The starting design is a 65-residue minibinder, with a leading loop and two helices, modelled against the bacterial sensory transduction protein regX3.

Target sequence: MILLLDERQQEELAQYLLERTTKTRTETMCFHLKHNWKQDSPLTEFQEGDLYICLEYRRVIVHEQEIALTIKEFDILLLLIMNPNRVFTYEVIMDLVWNEDYTYYSRKAINNHVCNLRKKLKTEPGDPDYIKSVTGIGYKFALP

Starting binder: QPFLLPRYDPSEMNEPLREAYWILVFRNYQFLRRPGRERSEEELRRLLEDIRRFQERYEEWRRRQ

The binder's first helix lays Trp22, Ile23, Val25, Phe26 and Tyr29 on a largely hydrophobic surface that includes target Leu78, Met82 and Leu96. On either side, binder Glu19 and Arg33 form salt bridges with target Arg86 and Asp75, respectively, while the second helix rests near target Tyr16. All structures and outcomes here are computed predictions, untested by experiment. Each variant is built on the current lead and compared with it.

The L5I replacement is predicted to make the starting design bind better. Neither side chain at this loop position holds a steady contact, and binder Gln30 loses its hydrogen bond to the backbone of target Val97, so the contacts do not explain the gain. The variant becomes the current lead.

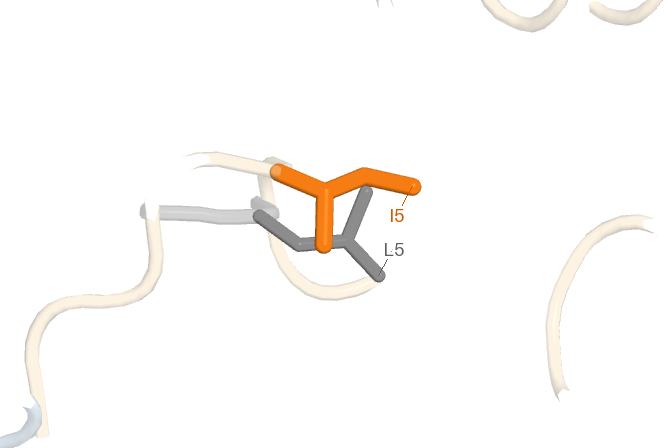
L5I, with the old side chain gray and the new one orange; target residues, otherwise blue, are too distant to be drawn. These views use one predicted model apiece and draw its polar contacts as dashes; a bond that most other predictions lack is treated as absent in the text.

Together, P2T, F26L and R33M probably impair binding severely. In the lead, binder Pro2 touches target Gln10, Phe26 nestles among target Leu78, Leu79, Met82, Leu96 and Val97, and Arg33 pairs with target Asp75. The variant cannot be placed reliably. Losing the aromatic ring or the charge could be responsible, but their effects are not separated.

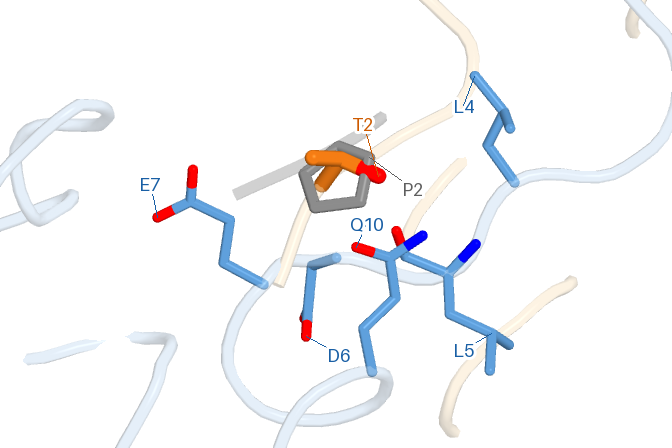
P2T laid onto the earlier pose, near target Leu4, Leu5 and Gln10.

The computed effect of L4V, F26V and R27V is strongly detrimental. Binder Leu4 only grazes target Met1, whereas Phe26 and Arg27 both rest on target Leu96. No dependable binding arrangement emerges afterwards. Valine is short and favors helices poorly, so it may weaken both packing and the first helix.

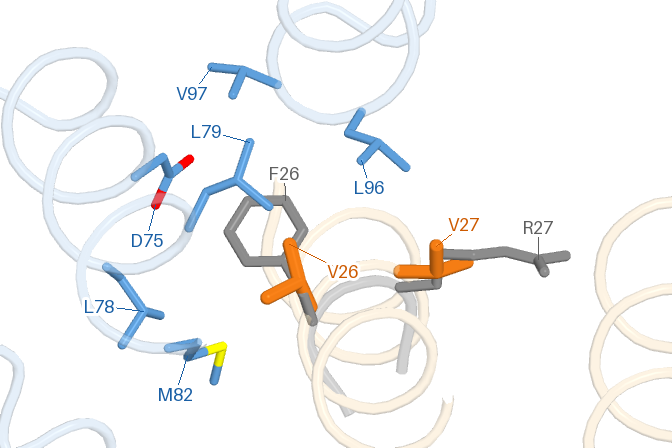
F26V and R27V laid onto the earlier pose, with target Leu78, Met82 and Leu96.

The complex bearing P2Q, R7L and E19D is likely much looser than that of the current lead. The binder shifts, and its residue 2 moves from target Gln10 to Asn36 and Trp37. Binder Leu7 meets target Pro42 but lacks arginine's bonds to target Thr44 and Glu56, while Asp19 loses the salt bridge to target Arg86. These polar losses plausibly outweigh the new contacts.

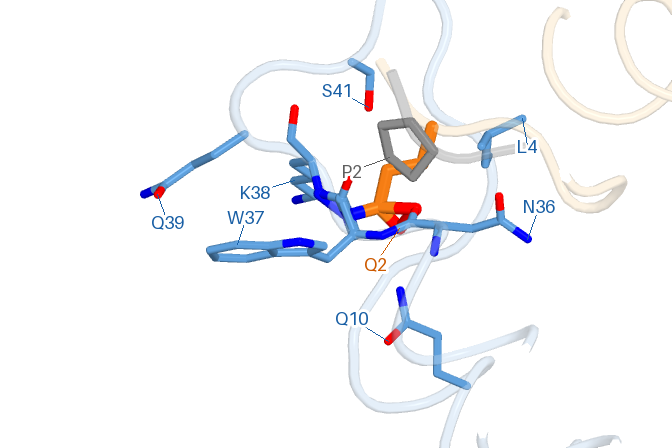
P2Q near target Gln10, Asn36 and Trp37, with the old binder laid onto the new pose.

The Q30A variant's affinity is estimated to be higher than the lead's. In the first helix, Gln30 hydrogen-bonds to target Asp75 and the backbone of target Leu96; alanine merely brushes Leu96. However, binder Phe3, Arg33 and Arg34 gain contacts with target Trp37, Ile71 and Asn99, respectively. A small, helix-favoring residue may let its neighbors settle more closely. Q30A is carried forward.

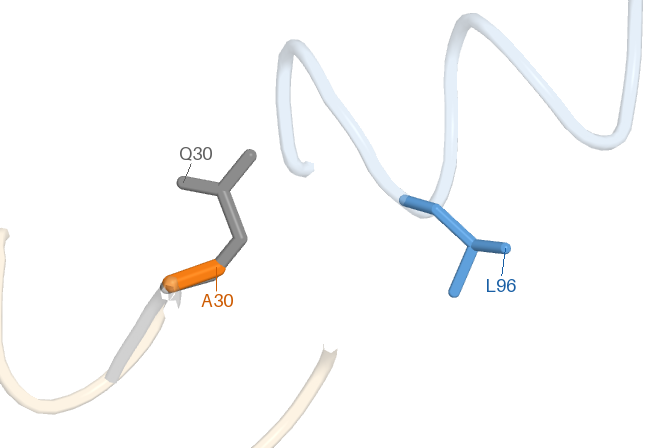
Q30A beside target Leu96, with the old binder laid onto the new pose.

If D9N, A20E and E41P are introduced, the prediction is essentially no change. Binder positions 9 and 20 have no stable partner before or after. In the second helix, Pro41 gives up glutamate's salt bridge to target Arg20 and skims target Gln9 as the binder shifts. That bridge appears dispensable, but the lead stays unchanged.

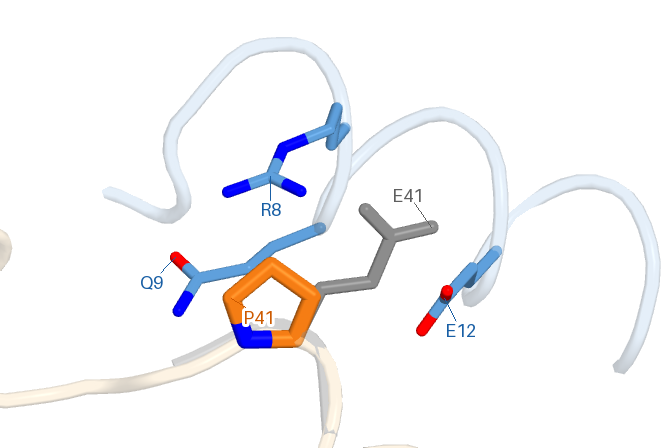
E41P near target Arg8, Gln9 and Glu12, with the old binder superposed on the new pose.

E19D alone is predicted to make the design bind worse. Binder Glu19 lies against target Arg86 and pairs with its charge, whereas aspartate scarcely reaches it or target Asn83. The charge is preserved but the side chain is one methylene shorter, suggesting that reach matters.

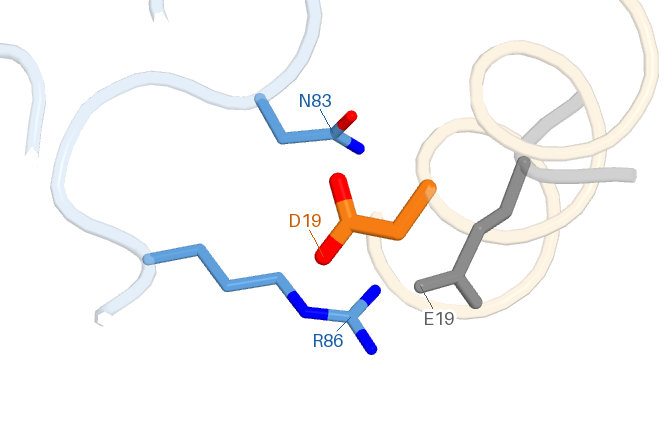
E19D with target Asn83 and Arg86.

Combining R27S, L32I and L44F probably weakens binding greatly. Binder Ser27 keeps little of arginine's contact with target Leu96, and Ile32 leaves target Leu5, only grazing target Met1. Binder residue 44 touches target Leu17 either way. As the pose shifts, binder Tyr29 loses its packing against target Phe74 and Asp75, suggesting a less well seated first helix.

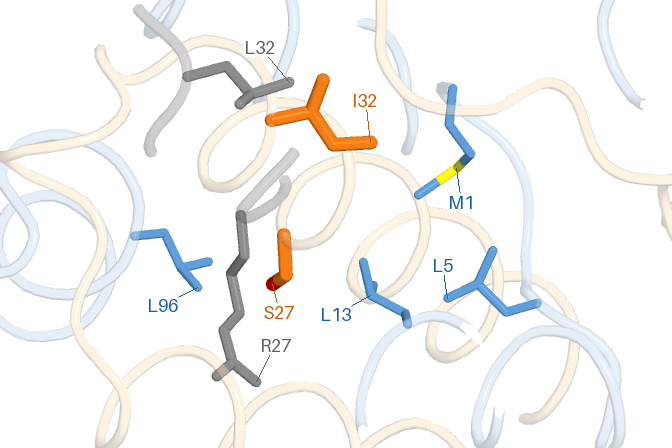
L32I and R27S with target Met1, Leu5, Leu13 and Leu96.

The modelled effect of R45I is neutral. Arginine at this second-helix position has no lasting contact, while isoleucine reaches target Met1. The binder shifts and its Phe3 leaves target Trp37, perhaps offsetting the gain. The replacement is not kept.

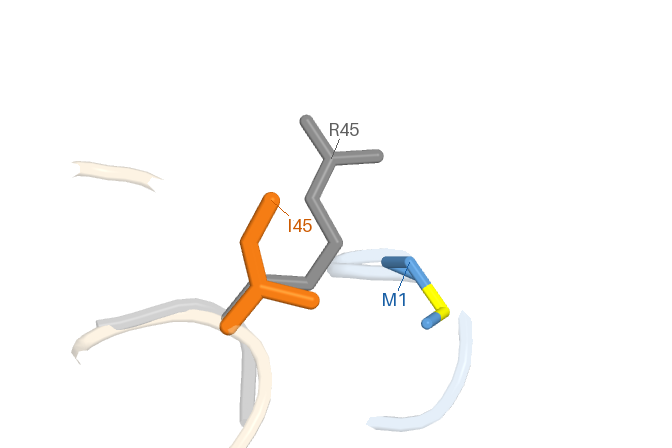
R45I beside target Met1, with the old binder laid onto the new pose.

With E19Q, E43N and R45N, the complex is likely looser than the lead's. Binder Gln19 touches target Asn83 but cannot form the salt bridge with target Arg86, and binder positions 43 and 45 remain marginal. New contacts, including a bridge from binder Arg27 to target Asp95, do not compensate. Alongside E19D, this suggests that position 19 needs charge as well as length, although E19Q is not isolated.

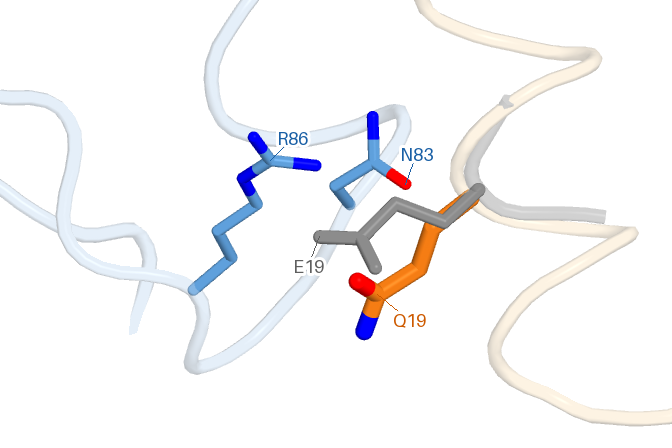
E19Q with target Asn83 and Arg86.

The affinity of the variant carrying N28D, E41P and W61F is estimated to exceed the lead's. Binder positions 28 and 61 make no steady contact in either form, and Pro41 trades the bridge to target Arg20 for packing against target Glu12. In the shifted pose, binder Phe3 moves from target Trp37 to Leu55, and binder Arg7 gains a hydrogen bond to the backbone of target Leu43. E41P also appeared in a neutral combination, so no single replacement earns the credit. All three are carried forward.

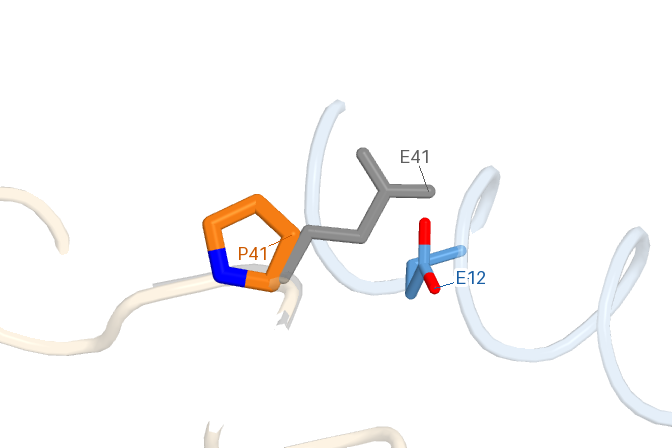
E41P beside target Glu12, with the old binder superposed on the new pose.

If Q1D, L44A and E59Q are introduced, a large impairment is expected. Binder residue 1 loses its contact with target Leu4, while residue 59 stays free. Binder Leu44 rests on target Gln9 and Glu12, but Ala44 meets target Leu17 in a different pose. Removing this bulk may deprive the second helix of a support.

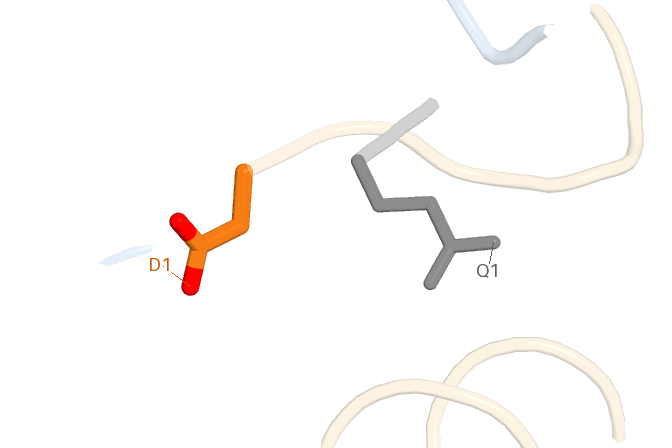
Q1D, with the old binder laid onto the new pose and no target residue near enough to draw.

E56Q is predicted to leave binding about the same. Binder Glu56, in the second helix, only brushes target Arg25, and glutamine has no steady partner. The pose shifts and binder Pro2 leaves target Trp37, apparently at little cost. The lead is retained.

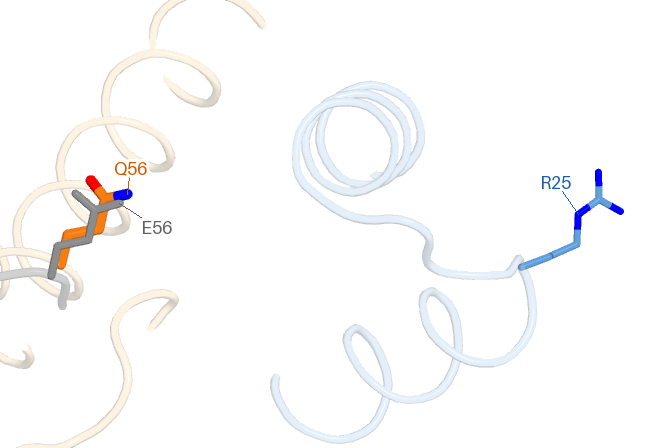
E56Q with target Arg25.

E43H probably impairs binding. Both side chains at this second-helix position make only glancing contact with target Asn99, although the binder shifts and its Leu44 gains contact with target Ala14. The contacts offer no clear explanation.

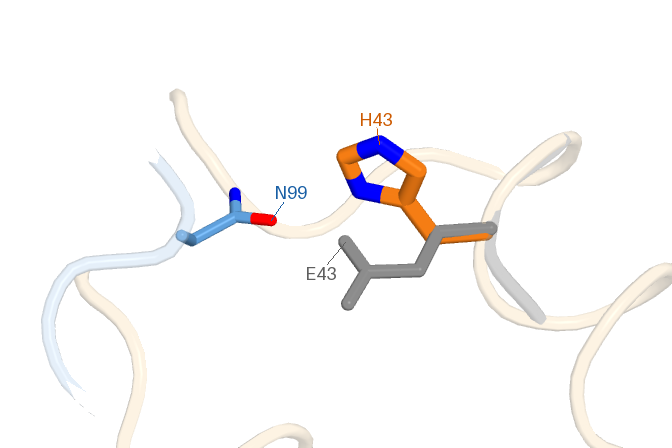
E43H near target Asn99, with the old binder laid onto the new pose.

The computed effect of R7N is detrimental. From the binder's loop, Arg7 hydrogen-bonds to target Thr44 and the backbones of target Pro42 and Leu43, while its own backbone bonds to target Asn36. Asparagine retains only a faint touch on Pro42. Although polar, it is probably too short to sustain this network.

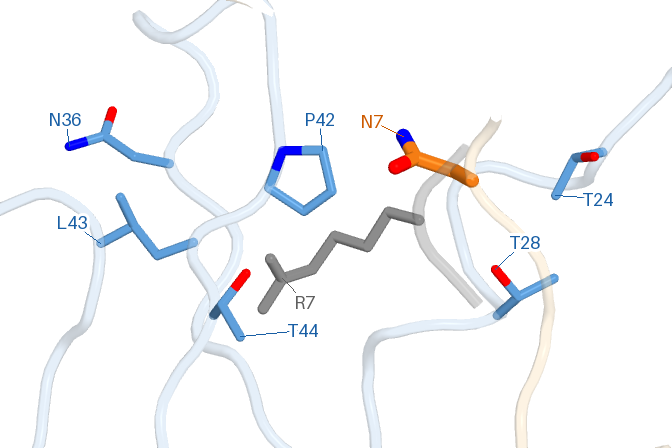
R7N with target Asn36, Pro42, Leu43 and Thr44.

The complex bearing W22S is likely looser than the lead's. In the first helix, Trp22 spreads across target Thr44, Phe46 and Met82. Serine still touches Met82 and adds a hydrogen bond to target Asn83, but this apparently cannot replace the broad aromatic surface.

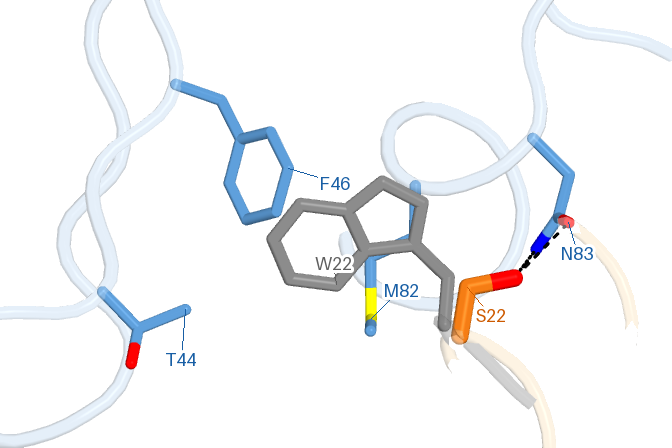
W22S with target Thr44, Phe46, Met82 and Asn83.

The best design overall carries L5I, N28D, Q30A, E41P and W61F. It is predicted to bind far better than the starting design, and its interface is modelled with confidence.

Final binder: QPFLIPRYDPSEMNEPLREAYWILVFRDYAFLRRPGRERSPEELRRLLEDIRRFQERYEEFRRRQ

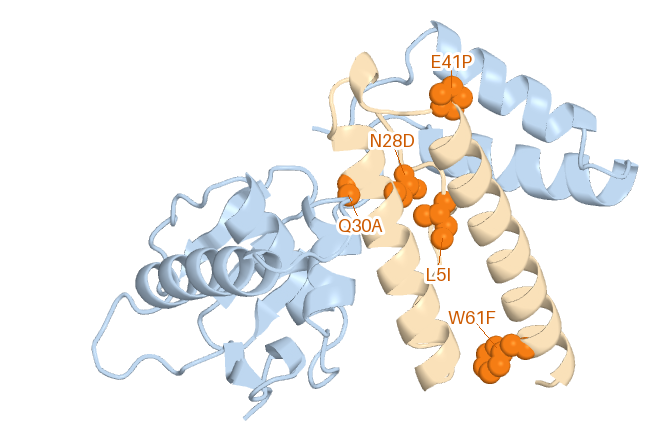
The final complex, with the target pale blue, the binder pale orange and side chains that differ from the start as orange spheres.

Against this target, the predictions favor a helix presenting large hydrophobic side chains to the surface around target Leu78, Met82 and Leu96. Binder Trp22, Phe26 and Tyr29 fill that role. The case for Trp22 rests on a single replacement, that for Phe26 on combinations, and that for Tyr29 on contacts alone. At binder position 30, small alanine is preferred to glutamine despite the lost hydrogen bonds.

Around this core, the predictions favor long, charged binder side chains: Glu19 reaching target Arg86, Arg7 tying the loop to target residues 42 to 44 and, less certainly, Arg33 pairing with target Asp75. They also prefer isoleucine to leucine at binder position 5 and glutamate to histidine at 43, for unclear reasons, while positions 45 and 56 tolerate the replacements tried. They argue against shrinking the core aromatics or shortening the charged anchors, and suggest caution with binder Arg27, Leu32 and Leu44, which were changed only in strongly unfavorable combinations.